The nanobody covers a surface made mostly of beta strands, with a little adjoining loop, on a single-stranded DNA-binding protein from Thioalkalivibrio. Hydrophobic side chains lie there among polar and basic ones.

Target sequence: MAAGGDAMIYASVHGRLGADPVAGETKTGKPMVRASVAIDVTPHNAEEPVWVSLLAFGAAAEALDRAAKGEMVTAQGRMTRGRYTGRDGSLRESWTLIPDAVLTARSARPSGKRRATA

Starting nanobody: QVKLQQSGGGLVQPGGSLRLSCAASESNDIFYDRGWYRQAPGNQRELVATIDALGETDYADSVKGRFTISRDNAKNTVYLQMNNLEPGDTAVYYCNLIDLFYGGRRKDYWGQGTQVTVSS

Backbone model:
């Protein structure tokens, strides 16, 4: 029987945040951030964007948390599909990317709380 | 608000097996930790098993090697496979869903409970 790593989708997405990221922590206190990215898959067309959720941990979470609604982000990592019943009884499908890397315009800047020391 | 619906449970002889299920609706559960707890009469509710958003599991010592927690994204459902059941496993079992996006606070959502009885 062939053995190898599990098959998966590894993807890179580039798009704008639909809202400010939401921060949390894992049970062990590691940074955790979620966000939604609107991806324009029909750039010459006014069709609705494709939405991908981001669920980031650790350093990727810290980077994502520095971005705000409307900012461009690039994220890469494993991508999974979830399905659930919505409030209206409809079957909903969502895609979530768990990034191992996040890049924003702000990720090259220090985000420290103090720049001046007197 | 997420809703949790449990199924499974019942009466089983010692050494038997049961599988509990807990489906979440009205929200995708991928962002959240899931867990199983149990409460026997006269006791406090105690942790049985957890599975985090990344699929990492943890178990109470009393159930290690006998119980397995798993989750299925396609069905938005968490499971507890219980093998080699003992009379001490008799309890009402509760699934939960744990939201850790409350600024360092924790929000738990609970299923309705399912009786498991192991009679000798």
């Amino acid at each position: 029987m062939a053995a190898g790593g599990d098959a998966m989708i590894y993807a890179s997405v580039h798009g704008r945040l639909g809202a400010d990221p939401v921060a949390g922590e894992t049970k062990t206190g590691k940074p955790m951030v979620r966000a939604s990215v609107a991806i324009d898959v029909t750039p010459h067309n006014a069709e609705e964007p494709v939405w991908v959720s981001l669920l980031a941990f650790g350093a990727a979470a810290e980077a994502l948390d520095r971005a705000a609604k409307g900012e461009m982000v690039t994220a890469q990592g494993r991508m999974t599909r979830g399905r659930y019943t919505g409030r209206d009884g409809s079957l909903r499908e969502s895609w979530t990317l768990i990034p191992d890397a996040v890049l924003t315009a702000r990720s090259a800047r220090p985000s420290g709380k103090r720049r001046a020391t007197a | 608000q997420v809703k949790l619906q449990q199924s499974g449970g019942g009466l089983v002889q010692p050494g038997g097996s049961l599988r509990l299920s807990c489906a979440a609706s009205e929200s995708n559960d991928i962002f959240y930790d899931r867990g199983w707890y149990r409460q026997a009469p006269g006791n406090q509710r105690e942790l049985v098993a957890t599975i985090d958003a990344l699929g990492e599991t943890d178990y109470a010592d009393s159930v290690k090697g006998r119980f397995t927690i798993s989750r299925d994204n396609a069905k938005n459902t968490v499971y507890l496979q219980m093998n080699n059941l003992e009379p001490g496993d008799t309890a009402v079992y509760y699934c939960n869903l744990i939201d850790l996006f409350y600024g360092g606070r924790r929000k738990d959502y609970w299923g309705q409970g399912t009786q498991v009885t192991v009679s000798s």

Residues are numbered sequentially along each chain, without an antibody numbering scheme. Every structure here, and every gain, loss or tie, is a computational estimate rather than a measurement.

Round 1 applies F101W + G103A to the starting nanobody, the first working design. In CDR3, Phe101 lies against the target's Val22, Ala23, Met32, Val33 and Arg34, while Gly103 has no steady contact. The pair is predicted to weaken binding greatly, and no reliable complex emerges. Tryptophan may be too large for this patch, though losing glycine could also strain the loop.

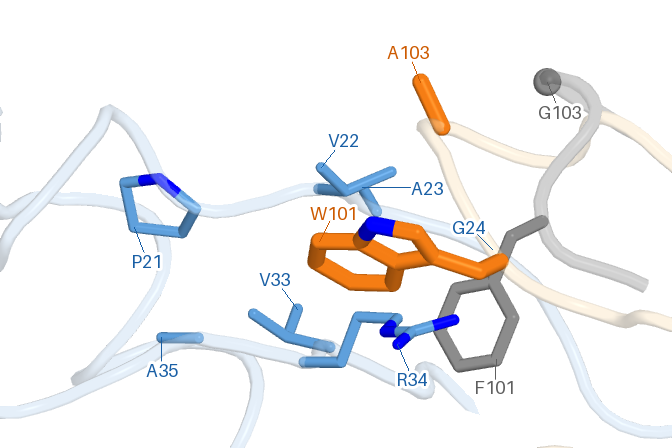
F101W + G103A overlaid on the earlier pose near target Val22, Val33 and Arg34, with old side chains gray, new ones orange and target residues blue. In every panel, a dashed line is a polar contact in that particular model; a bond that most other predictions lack is treated as absent in the text.

Round 2 tries S27I + L54A. CDR1's Ser27 grazes target Tyr84, and CDR2's Leu54 rests on target Phe57. The modelled interface deteriorates. Both replacements keep those partners, and binder Asp52 reaches target Thr26, but alanine probably covers less of the phenyl ring.

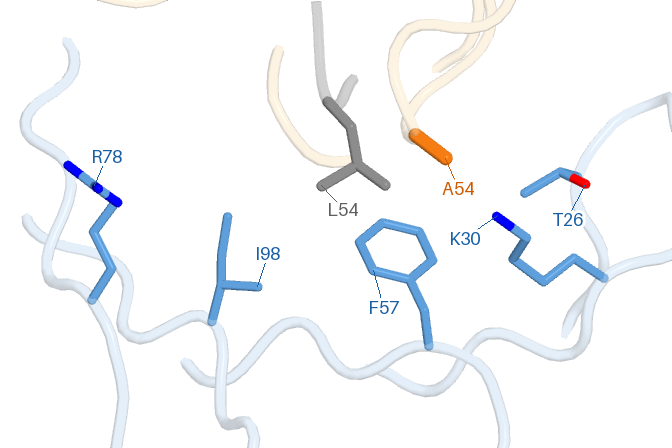
L54A beside target Lys30 and Phe57.

Round 3 combines L54E + F101W, changing the leucine on target Phe57 and the ring on the patch around target Met32. The variant underperforms badly in silico and has no dependable placement. Tryptophan, shared with round 1, is the likelier cause.

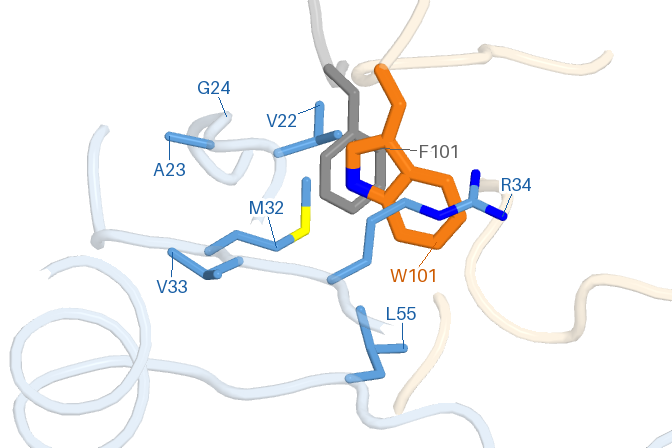
F101W overlaid on the earlier pose near target Val22, Met32 and Arg34.

Round 4 tests L54E + Y102K. Leu54 again starts on target Phe57, and CDR3's Tyr102 has no regular partner. These mutations are predicted to strengthen binding, and the variant becomes the working design. Glu54 keeps the Phe57 contact and forms a salt bridge with target Lys30. Lys102 lies against target Ala23, with a hydrogen bond between their backbones, and binder Ala53 now meets Phe57. Either mutation could supply the gain, but glutamate is evidently tolerated, which adds to the suspicion of Trp101.

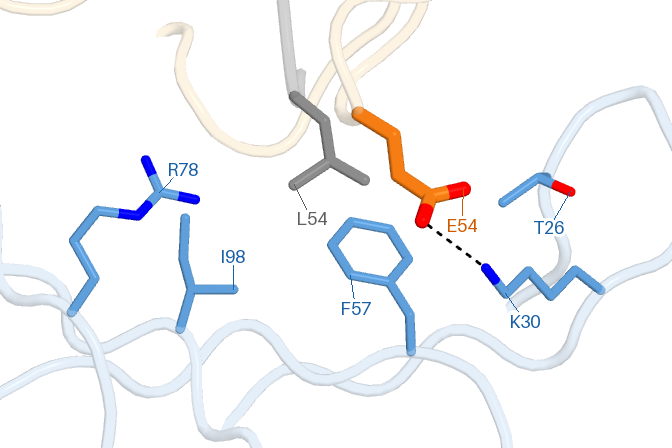
L54E with target Lys30, Phe57 and Arg78.

Round 5 introduces I30W + F101Y. CDR1's Ile30 sits on target Thr96, and Phe101 on Val22 and the target strand from Met32 to Arg34. The modelled interface deteriorates sharply, leaving no trustworthy pose. Both residues grow, so crowding at either site is plausible.

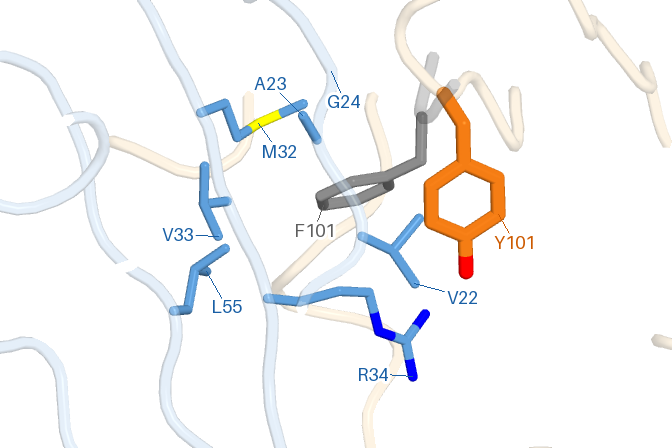
F101Y overlaid on the earlier pose near target Val22, Met32 and Arg34.

Round 6 makes D58K + F101W, altering a CDR2 aspartate with no lasting contact and the same Phe101 patch. Predicted binding is far weaker, and the nanobody cannot be placed with confidence. Trp101 has now fared poorly with three different companions, suggesting that its larger ring fits badly.

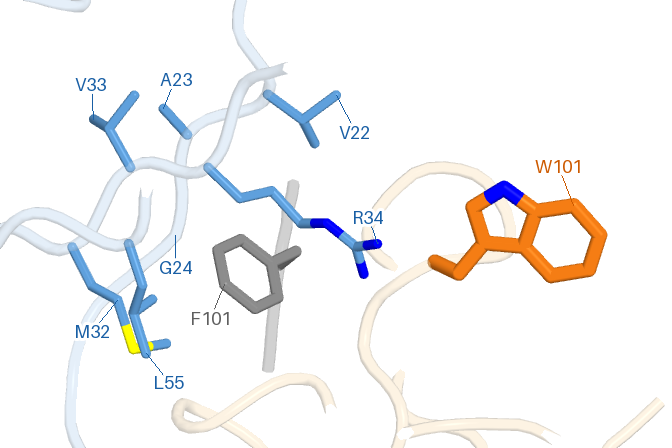
F101W overlaid on the earlier pose near target Ala23, Val33 and Leu55.

Round 7 brings E54F + L100Q. Glu54 touches target Lys30 and Phe57, while CDR3's Leu100 skims the target's Gly24 to Lys27 and Met32. In silico, this variant underperforms by a wide margin, with no settled pose. Phenylalanine cannot make the salt bridge, a likely cost, though glutamine may contribute.

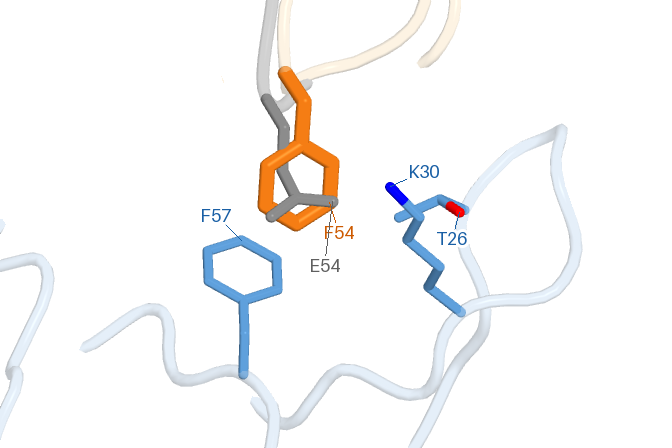
E54F near target Thr26, Lys30 and Phe57.

Round 8 tries S27L + D52R, at the serine brushing target Tyr84 and a CDR2 aspartate without steady contacts. The pair is expected to weaken binding severely, and the pose is uncertain. The old contacts explain little, although Arg52 might be repelled by nearby target Lys27.

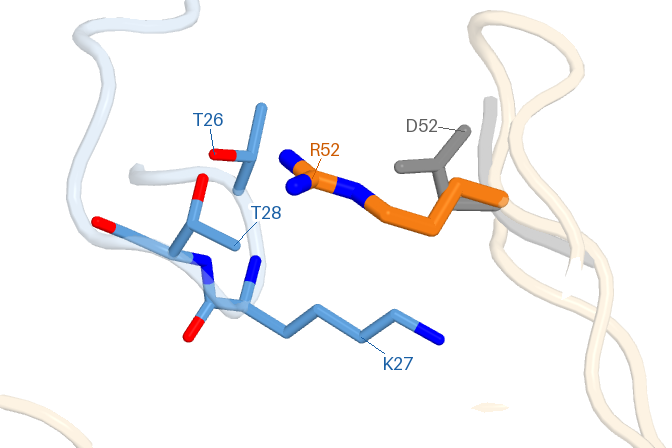
D52R overlaid on the earlier pose near target Thr26, Lys27 and Thr28.

Round 9 changes neighbors in CDR1 with I30W + F31Y. Ile30 contacts target Thr96, and Phe31 lies across target Arg34, Ser53 and Leu55. The modelled interface becomes much worse, and no credible arrangement is found. Trp30 also appeared in round 5, so its bulk is suspect, but the added hydroxyl at 31 is not cleared.

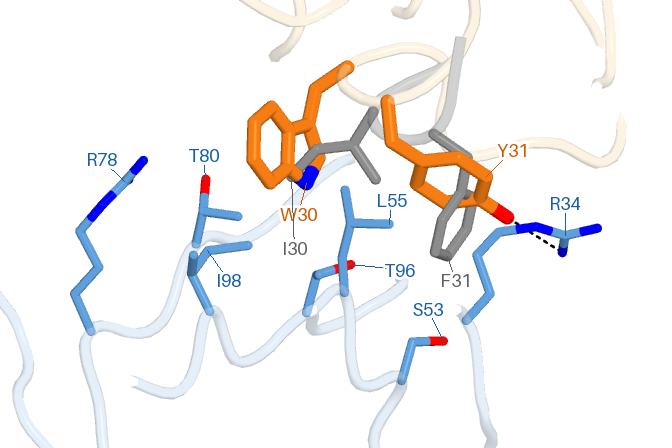
I30W + F31Y among target Arg34, Ser53, Leu55 and Thr96.

Round 10 tests E56D + L100R. CDR2's Glu56 has no consistent partner, and Leu100 only skims the stretch around target Thr26. The variant outperforms the working design in silico and replaces it. Asp56 still makes no steady contact, whereas Arg100 settles against target Thr26 and Lys27. Arginine's reach and polar tip may suit this polar edge, though the two mutations are not tested apart.

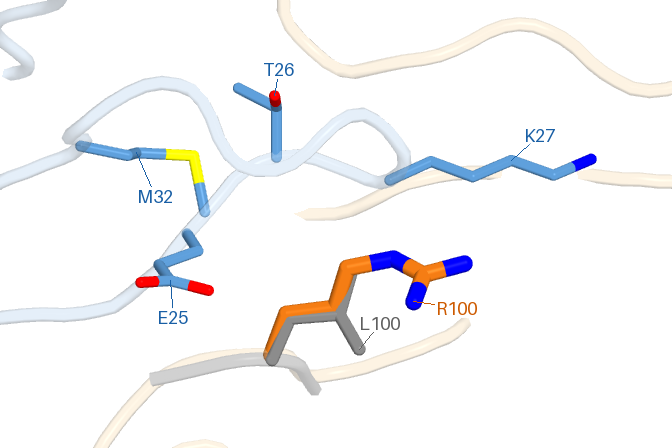
L100R alongside target Glu25, Thr26 and Lys27.

Round 11 applies E54Y + F101D. Glu54 pairs with target Lys30 beside Phe57, and Phe101 now spans target Val22 to Gly24 and Met32 to Arg34. A large loss of binding is predicted, with no reliable pose. Removing the salt bridge and putting a charge on a largely nonpolar patch could both be costly.

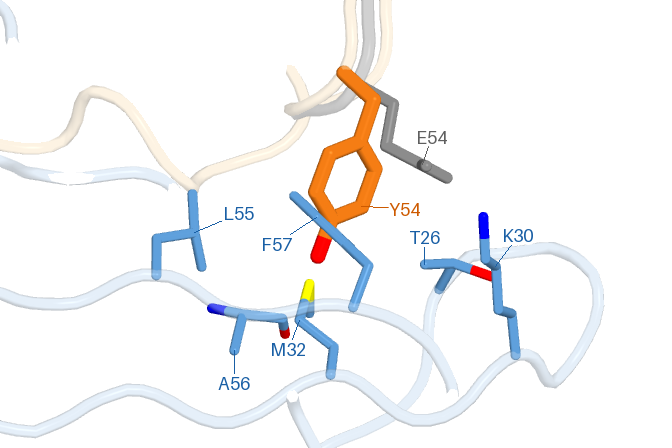
E54Y overlaid on the earlier pose near target Lys30, Met32 and Phe57.

Round 12 makes E26I + F31W. CDR1's Glu26 has a backbone hydrogen bond with target Thr85 and leans on Arg87, while Phe31 covers target Arg34, Ser53 and Leu55. The modelled interface deteriorates. Trp31 keeps those partners, adds Ala35 and hydrogen bonds to the backbone of target Leu54, but Ile26 merely grazes target Tyr84. Binder Ser25 leaves Thr85, and binder Asn28 loses Tyr84 and its hydrogen bond to target Ser94. These losses seem to outweigh the gains, including new contacts from binder Ser27, Ile30 and Asp52.

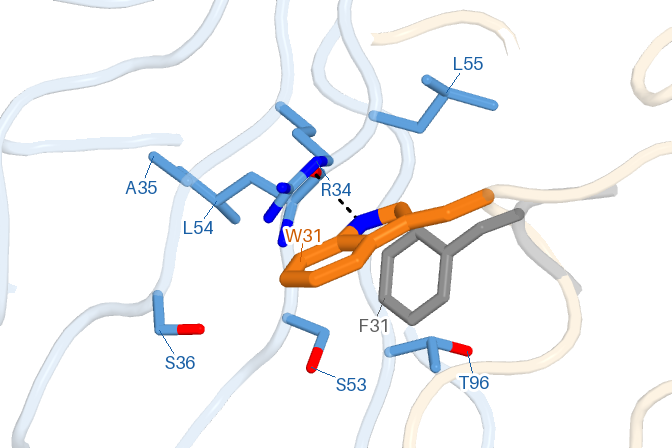
F31W with target Arg34, Ala35, Ser53, Leu54 and Leu55.

Round 13 combines N28Y + F101Y. Asn28 touches target Tyr84 and hydrogen bonds to Ser94, and Phe101 occupies its usual patch. This variant falls far behind in silico. Tyr101 keeps most of the patch but loses target Val33, and Tyr28 finds no stable partner. Binder Ser25 and Glu26 also let go of target Thr85, so a displaced CDR1 may explain much of the decline.

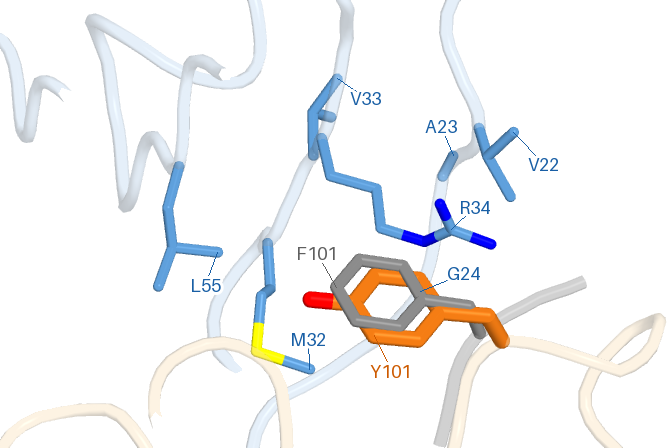
F101Y near target Val22, Gly24, Met32 and Val33.

Round 14 introduces S27E + D33Y in CDR1, where Ser27 lightly touches target Tyr84 and Asp33 lightly touches target Lys27. The mutations are predicted to weaken binding markedly. Glu27 remains marginal, while Tyr33 lies on target Thr26 and Lys27 and hydrogen bonds to the latter's backbone. Binder Arg100 loses Thr26, perhaps through competition for space, but the contacts hardly explain so large a drop.

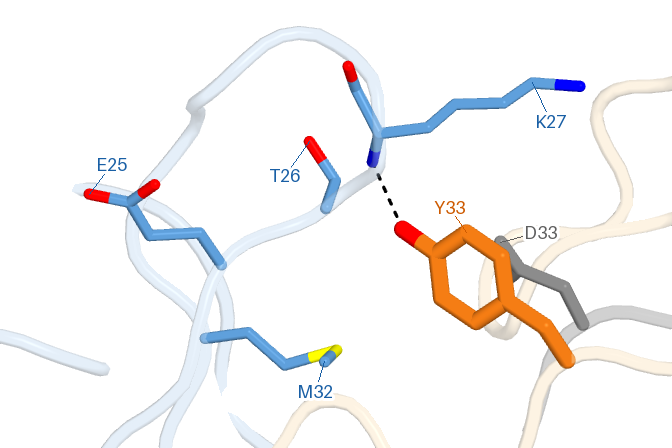
D33Y beside target Thr26 and Lys27.

Round 15 tries E26T + F101M, replacing the glutamate at target Thr85 and Arg87 and the ring between target Val22 and Arg34. The modelled interface deteriorates steeply. Thr26 only brushes target Tyr84, and Met101 has just a glancing hold on target Ala23 to Glu25. CDR1 rearranges, gaining hydrogen bonds from Ser27 to target Ser94 and from Asn28 to target Ser53, while Ser25 and Asn28 lose their earlier contacts. Both ends of the interface appear to loosen.

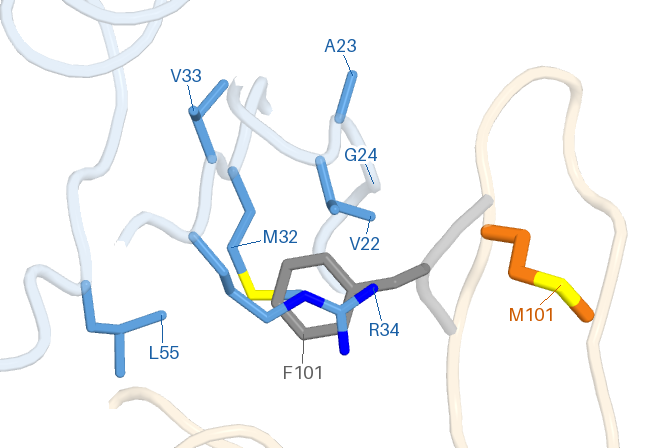
F101M near target Ala23, Gly24 and Met32.

Round 16 tests A53V + I98R. CDR2's Ala53 touches target Phe57, and CDR3's Ile98 has no steady contact. The modelled interface improves, making this the working design. Val53 reaches target Met32 as well as Phe57, plausibly filling a little hydrophobic space. Arg98 has no steady partner either, but Arg100 gains target Glu25, so an indirect effect on CDR3 is possible.

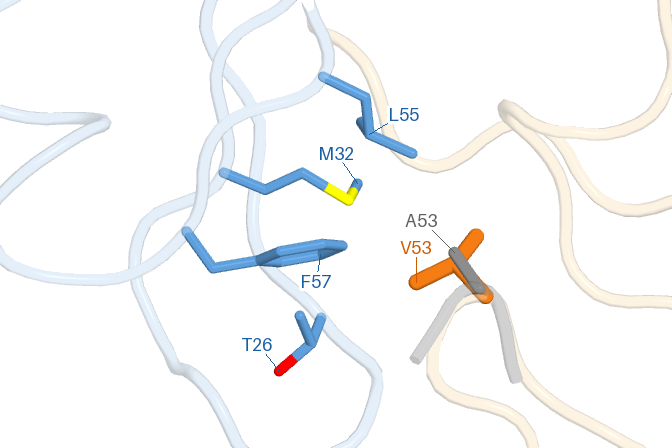
A53V with target Met32, Leu55 and Phe57.

Round 17 applies Y32Q + F101I. CDR1's Tyr32 hydrogen bonds to target Arg34, which Phe101 also touches along with Val22, Ala23, Met32 and Val33. Binding is predicted to be much weaker, and no convincing pose results. Removing both aromatic rings around Arg34 probably matters, though their effects cannot be separated.

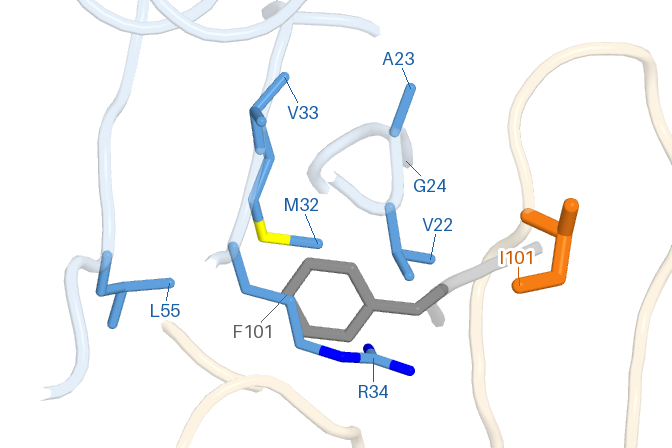
F101I overlaid on the earlier pose near target Val22, Met32 and Arg34.

The best design is the one from round 16, carrying A53V + L54E + E56D + I98R + L100R + Y102K. It far outperforms the start in silico, and its interface is confidently modelled.

Final nanobody: QVKLQQSGGGLVQPGGSLRLSCAASESNDIFYDRGWYRQAPGNQRELVATIDVEGDTDYADSVKGRFTISRDNAKNTVYLQMNNLEPGDTAVYYCNLRDRFKGGRRKDYWGQGTQVTVSS

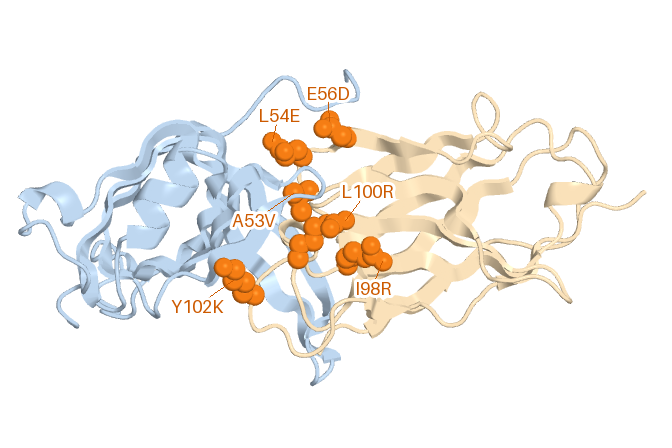
The final complex, with the target pale blue, the nanobody pale orange and side chains that differ from the start as orange spheres.

Against this target, the predictions favor phenylalanine at binder position 101, on the patch formed by Val22, Ala23 and Met32 to Arg34. Every larger, more polar or non-aromatic replacement tried accompanies a large predicted loss, although always with a second mutation. Nearby, they favor a small branched hydrophobe at 53 against target Met32 and Phe57, and glutamate at 54 to pair with target Lys30. Arginine at 100 appears to suit target Glu25 to Lys27, and Lys102 contributes a backbone bond to target Ala23.

In CDR1, the predictions favor keeping Glu26 at target Thr85 and Arg87, Asn28 at Tyr84 and Ser94, Ile30 at Thr96, and Phe31 and Tyr32 around Arg34. Framework residues Ser25, Ala74 and Asn76 support this side through target Thr85, Arg83 and Tyr84, respectively. The changes to avoid, on this computed evidence, are tryptophan at 30, aromatics at 54, arginine at 52, and any that add contacts while pulling CDR1 away from target Thr85 and Ser94.